# A two-helix minibinder against a SulP family sulfate permease

A phenylalanine stands out from one helix of the target, offering a broad aromatic surface beside a leucine, an alanine and a run of basic side chains. The target is a SulP family sulfate permease from Enterobacterales, possibly just one domain of it, and the binder is a 66-residue minibinder.

Target sequence: MGRWWRYKWITFHPSLTAAAERIFSELLTRCDNYDTIILQWDAVPVLDAGGLNAFLRFTEALTEQQLLVITDIPFQPLKTLARARVKPISGKLNFYASLPEALAALQNN

Starting design: SSSSEEEEAANTRKQTMRKEMKEWMREKMEERRRRGSSGSSGSSEEEEEDLELFASLLELYKDIVR

Here is the predicted structure of the unmutated complex.
């Protein structure tokens, strides 16, 4: 036991406008040394098709050893993800209402 | 400042999300009622896609509120 590397995370606070592909490409270069990537989406009121595609490519580029966590997602982006049939996947892609709840869950894992 | 304030803020976000989901579902049911009121058979593919969207949205929502 003692997989404490699961507590090694980085939190991004993206604003996904017309530059979504560039933003996610930059974030990906910063993810190599982290087991958990946390995206705090409270400043992302709209997710369009370009932003969705950039997000999906980002998730696909993460390794099997990496967990992606989304917090504070507004309803409009959530609908966009649902329309694309994005689903939570335990240990791969999880959603939390807030950053504190996500951090608490990661500490208890 | 305290874990109680963080918990309250998280609960408020969850309640807001639930309200928005209920409003969206209400709008979809009203659209269905108007189409049925016209007597048209409607597009069953559109209704099935709406149901699948609801199911997908609920899966995401359940992850958020657990």
């Amino acid at each position: 036991m003692g997989r404490w590397w699961r507590y090694k995370w980085i939190t991004f606070h993206p604003s996904l406008t017309a530059a979504a592909e560039r933003i996610f490409s930059e974030l990906l270069t910063r993810c190599d040394n982290y087991d958990t990537i946390i995206l705090q989406w409270d400043a992302v009121p709209v997710l369009d098709a370009g932003g969705l595609n950039a997000f999906l490519r980002f998730t696909e580029a993460l390794t099997e050893q990496q967990l992606l966590v989304i917090t504070d997602i507004p309803f409009q982006p959530l609908k966009t993800l649902a329309r694309a049939r994005v689903k939570p996947i335990s240990g791969k892609l999880n959603f939390y209402a807030s950053l504190p709840e996500a951090l608490a869950a990661l500490q208890n894992n | 400042s305290s874990s109680s304030e963080e918990e309250e803020a998280a609960n408020t976000r969850k309640q807001t999300m639930r309200k928005e989901m209920k409003e969206w579902m209400r709008e979809k049911m009203e659209e269905r009622r108007r189409r049925g009121s016209s007597g048209s058979s409607g597009s069953s593919e559109e209704e099935e896609e709406d149901l699948e969207l609801f199911a997908s949205l609920l899966e995401l929502y359940k992850d958020i509120v657990r």

The binder's first helix runs past that phenylalanine, Phe75, while its second lies across the target's Leu78, Ala82, Lys87 and Phe95. All structures and binding outcomes here are computed, and none has been measured. Each trial mutates the best design so far and is compared with it.

## Trial 1: E20V

Glu20, in the binder's first helix, rests against the target's Phe75. The predicted verdict on E20V is that binding is much worsened. The variant has no reliable docked pose, so contacts cannot explain the loss. This position may prefer a polar side chain, despite its aromatic neighbour. The starting design stays.

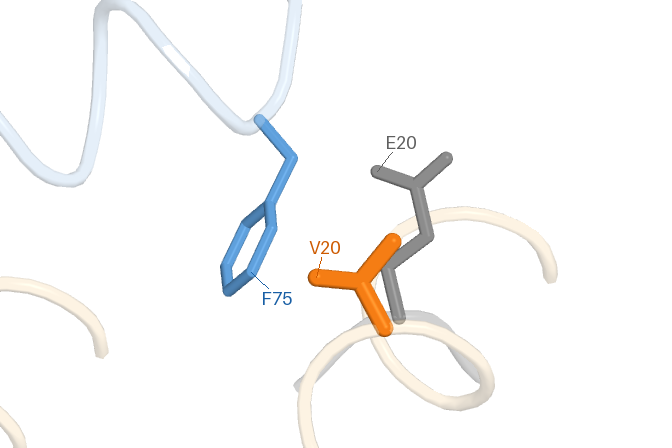
E20V beside Phe75, with the variant laid onto the earlier pose, the old side chain gray, the new one orange and the target's residues blue. Throughout, dashed lines are the polar contacts of just the one model drawn; the text goes by what most predictions agree on, which may be fewer bonds.

## Trial 2: A10V and E20D

The binder's Ala10 touches the target's Glu101, and Glu20 leans on Phe75. After A10V and E20D, the predicted affinity is about the same. Val10 additionally reaches the target's Ser98, and Asp20 still meets Phase75's ring. A shorter acid seems acceptable there, at least in this pairing, but neither mutation is kept.

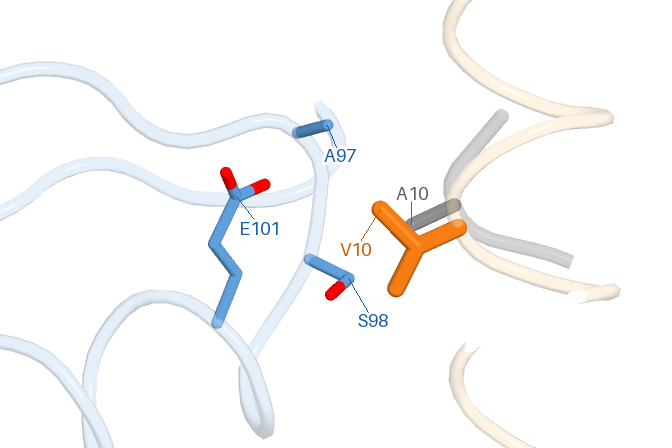
A10V with the target's Ala97, Ser98 and Glu101.

## Trial 3: L53M

Leu53, in the binder's second helix, sits against the target's Ala82 and Arg83. L53M is expected to make the binder superior to the best design so far. Met53 keeps those neighbours and adds Lys79, probably because its longer, flexible chain can lie along the aliphatic stems of the basic residues. The binder's Glu52 and Ser56 also settle against the target's Arg85. L53M is carried forward.

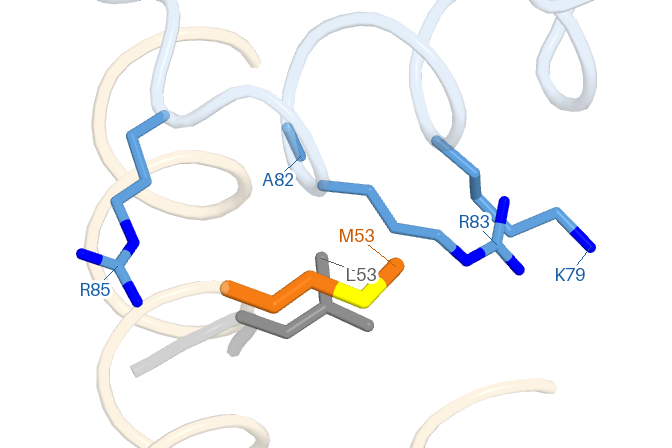
L53M among the target's Lys79, Ala82, Arg83 and Arg85.

## Trial 4: S56N and E59F

The binder's Ser56 nestles against the target's Ala82, Arg85 and Lys87, and Glu59 forms a salt bridge with Lys87. The double variant's predicted affinity decreases. Asn56 hydrogen-bonds to the Ala82 backbone but leaves both basic residues, while Phe59 touches Lys87 without pairing with its charge. Either change could be responsible, and both are dropped.

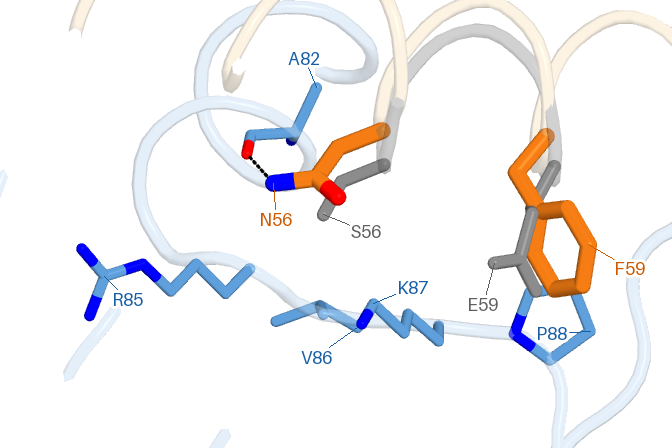
S56N and E59F near the target's Ala82, Arg85 and Lys87.

## Trial 5: M17F

The binder's Met17 lies on the target's Phe75 and Leu78. With M17F, the computed verdict is worsened binding. Phe17 retains both partners and even adds Pro74, so its contacts offer no clear explanation. A rigid ring may fit this surface less comfortably than a pliable methionine. Met17 stays.

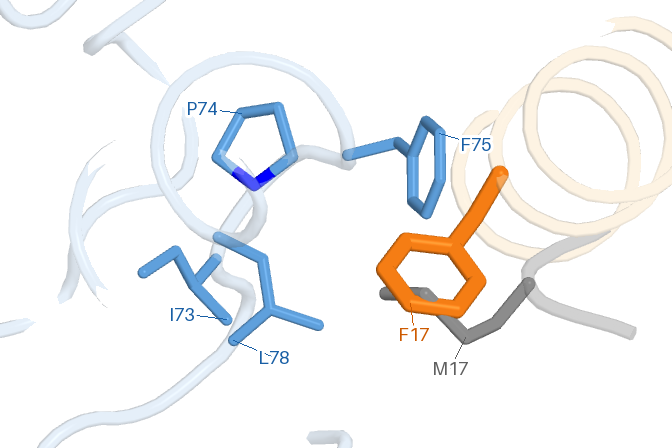
M17F against the target's Pro74, Phe75 and Leu78.

## Trial 6: W24L and E52W

The binder's Trp24 covers the target's Phe75 and Lys79, and Glu52 makes a salt bridge with Arg85. After W24L and E52W, modelled affinity is far lower. Leu24 reaches only Phe75, and Trp52 lies against Arg85 with no charge to offer. Losing aromatic coverage and an ion pair could both matter, and this trial cannot apportion the cost. Neither mutation is kept.

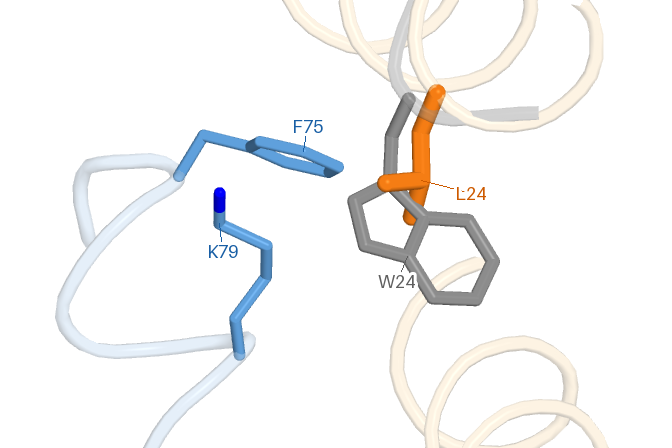
W24L beside the target's Phe75 and Lys79.

## Trial 7: L60S

The binder's Leu60 sits in a pocket formed by the target's Leu78, Leu81, Ala82, Val86, Lys87, Pro88 and Phe95. L60S is predicted to leave the binder far inferior to the best design so far. Ser60 only grazes Lys87 and Pro88. The binder's Tyr61 picks up contacts with Leu78 and the Val86 backbone, but apparently cannot compensate. A small polar group presumably leaves this greasy hollow unfilled, and Leu60 stays.

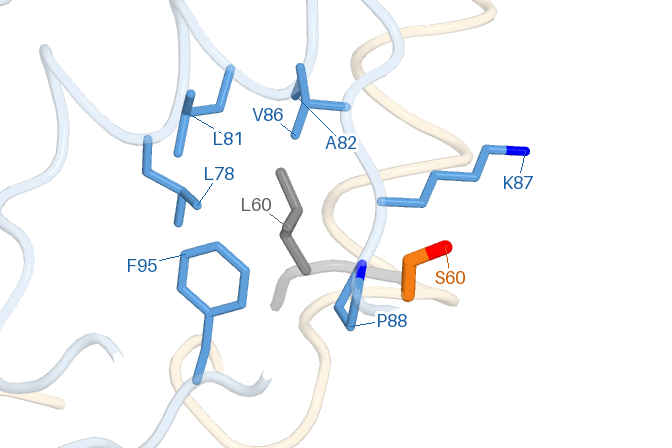
L60S with the target's Leu78, Leu81, Ala82, Pro88 and Phe95.

## Trial 8: E59D

The binder's Glu59 both lies along the target's Lys87 and pairs with its charge. The E59D variant's computed affinity is roughly maintained. Asp59 preserves the salt bridge while giving up the packing, which suggests that glutamate's extra length contributes little. The mutation is not adopted.

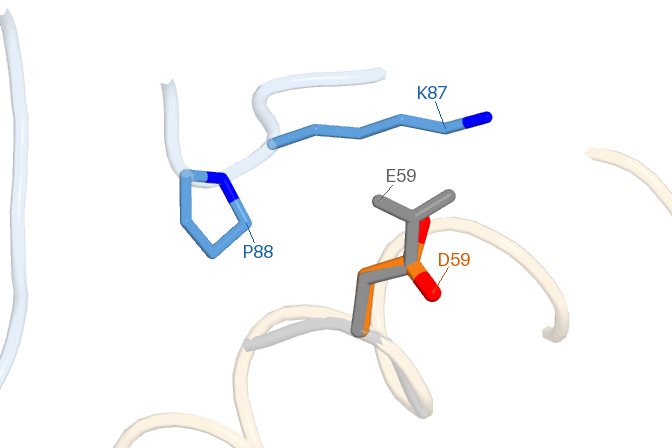
E59D next to the target's Lys87 and Pro88.

## Trial 9: R13T and M53W

The binder's Arg13 forms a salt bridge with the target's Asp72 and a hydrogen bond to the Ala97 backbone, while Met53 spans Lys79, Ala82 and Arg83. The prediction for R13T with M53W is that binding worsens. Thr13 merely touches Ala97, losing both polar links. Trp53 keeps Ala82 and Arg83 but trades packing on Lys79 for a hydrogen bond to its backbone. The lost charge pair and the added bulk are both plausible causes, and the pair is discarded.

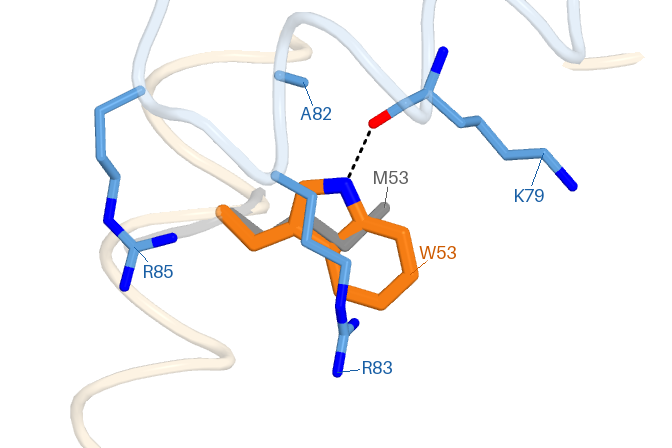
M53W among the target's Lys79, Ala82, Arg83 and Arg85.

## Trial 10: D63T

The binder's Asp63 touches the target's Pro88 and Phe95 and hydrogen-bonds to the Phe95 backbone. After D63T, the expected affinity is essentially the same. Thr63 keeps only the packing on Phe95, and the binder's Glu59 loses its salt bridge to Lys87. Neither polar link therefore looks essential. Asp63 is retained.

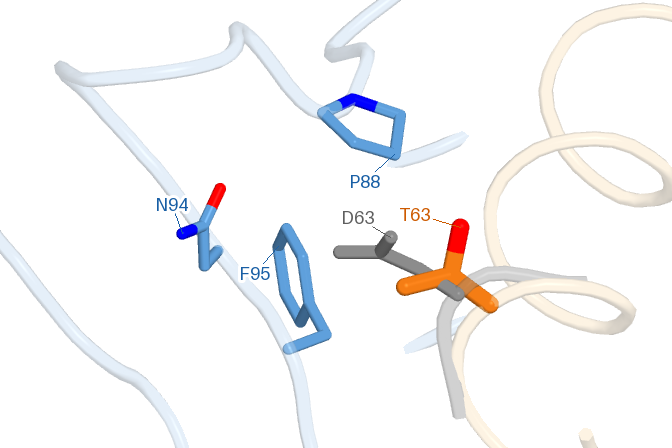
D63T near the target's Pro88, Asn94 and Phe95.

## Trial 11: R66N

Arg66, the binder's last residue, has no consistent contact in the best design so far, although it reaches the target's Tyr96 in the starting model. R66N puts predicted binding on par with that best design. Asn66 finds no lasting partner either, as might be expected of a mobile chain end. The mutation is left behind.

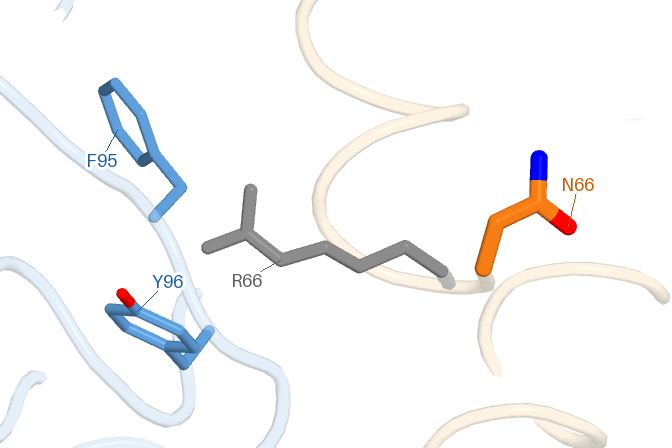
R66N near the target's Phe95 and Tyr96.

## Trial 12: E20G and L60Y

The binder's Glu20 borders the target's Phe75, and Leu60 fills the pocket between Leu78 and Phe95. This variant's predicted affinity decreases sharply. No dependable pose emerges, so any explanation rests on general chemistry: glycine may loosen the first helix, and tyrosine may be too large and polar for the pocket. Both mutations are dropped.

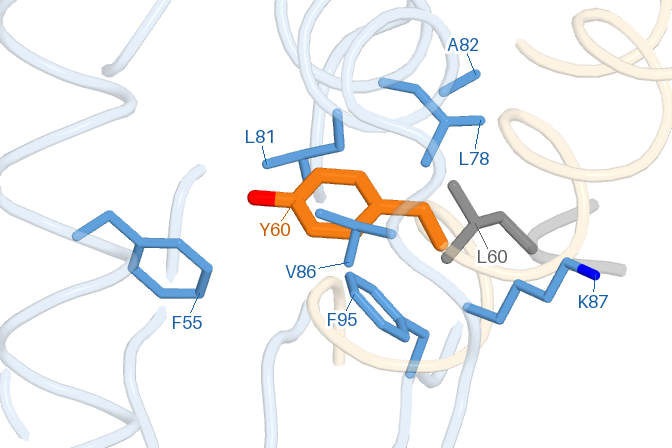
L60Y laid onto the earlier pose, with the target's Leu78, Leu81, Val86 and Phe95.

## Trial 13: A10T and E20Q

The binder's Ala10 meets the target's Glu101, and Glu20 meets Phe75. For A10T with E20Q, the computed verdict is improved binding. Thr10 packs against Ser98 and Glu101, much as valine did, and adds a hydrogen bond to Ser98. Gln20 stays on Phe75, keeping glutamate's length and polarity without its charge. Either could supply the gain, since neither is tested alone. Both are carried forward.

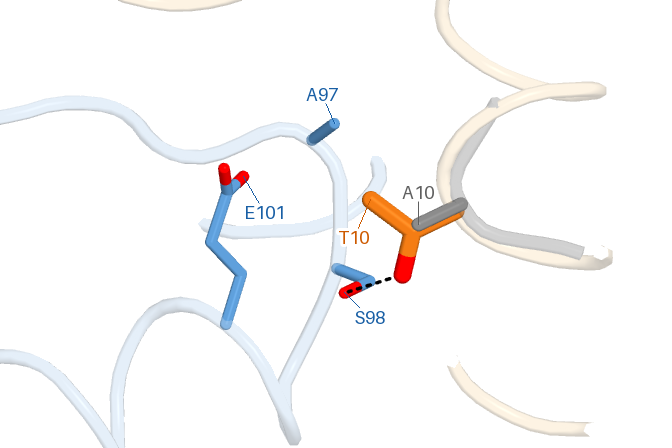
A10T with the target's Ala97, Ser98 and Glu101.

## Trial 14: E49D and S56T

The binder's Glu49 just brushes the target's Arg85, while Ser56 contacts Ala82, Arg85 and Lys87. After E49D and S56T, predicted affinity is about the same. Asp49 gains a salt bridge with Arg85 and a hydrogen bond to it through its own backbone. However, Thr56 loses Lys87, and the binder's Thr10 and Met17 let go of the target's Ser98 and Phe75, respectively. Gains and losses may cancel, and neither mutation is adopted.

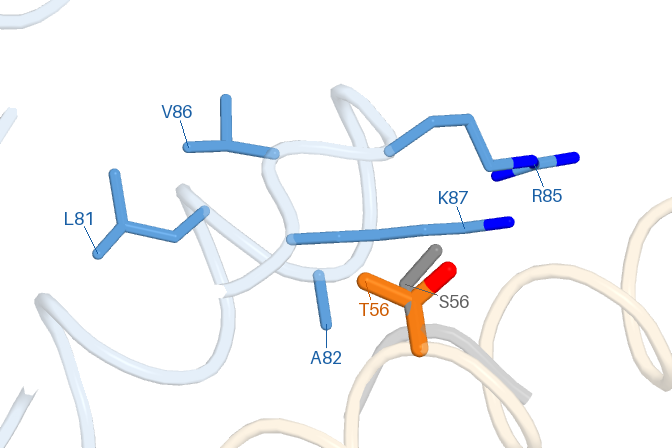
S56T, as modelled alongside E49D, with the target's Ala82, Arg85 and Lys87.

## Trial 15: S56T

Here the binder's Ser56, still against the target's Ala82, Arg85 and Lys87, changes alone. S56T is expected to leave the binder level with the best design so far. Thr56 keeps all those neighbours, so there seems to be room for a methyl group. The binder's Thr10 again loses Ser98 at no evident cost, which cautions against crediting that hydrogen bond for the earlier gain. Ser56 stays.

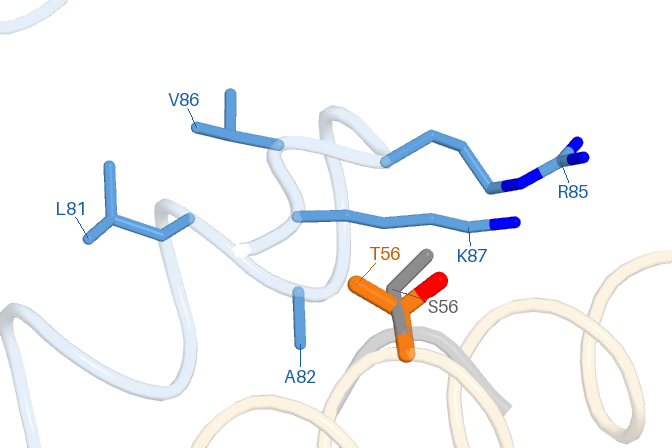
S56T with the target's Leu81, Ala82, Arg85, Val86 and Lys87.

## Trial 16: L60W and I64V

The binder's Leu60 occupies its pocket, and Ile64, a turn further on, touches the target's Leu78, Phe95 and Ala97. The variant's modelled affinity decreases greatly. Trp60 only skims Pro88 and Phe95, and Val64 has no persistent contact. An indole too bulky to enter could prop the helix away, though shortening residue 64 may also contribute. Neither mutation is kept.

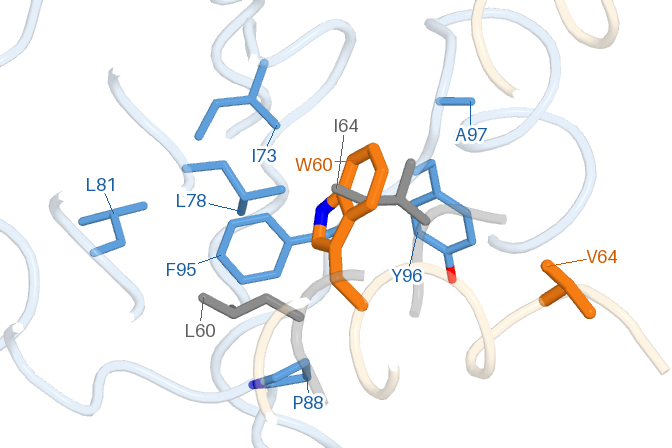
L60W and I64V facing the target's Leu78, Leu81, Pro88, Phe95 and Ala97.

## What this target wants from a binder

The best design overall comes from trial 13 and carries A10T, E20Q and L53M. It is predicted to bind better than the starting design, with a confidently modelled interface.

Final design: SSSSEEEEATNTRKQTMRKQMKEWMREKMEERRRRGSSGSSGSSEEEEEDLEMFASLLELYKDIVR

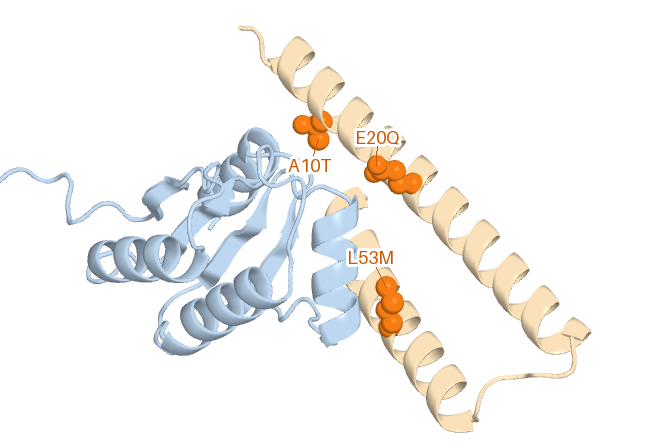
The final complex, with the target pale blue, the binder pale orange and the side chains that differ from the start as orange spheres.

The predictions favor leucine at binder position 60, seated between the target's Leu78, Leu81 and Phe95 and flanked by the binder's Leu57 and Ile64. Serine fares very poorly there, as do the double variants carrying large aromatics.

Around the target's Phe75, they favor keeping the binder's Met17, Met21 and Trp24, with a polar residue such as glutamine at 20. Avoid valine and probably glycine at 20, and phenylalanine at 17. At 53, flexible methionine is preferred to leucine along the target's Lys79, Ala82 and Arg83.

At the rim, the better models have threonine at binder position 10 and a small side chain at 56. They also pair the binder's Arg13 with the target's Asp72, and Glu52 with Arg85, though neither bridge is tested alone. Positions 59, 63 and 66 tolerate the modest polar swaps tried. Throughout, the predictions favor a snug, pliable fit over added aromatic bulk.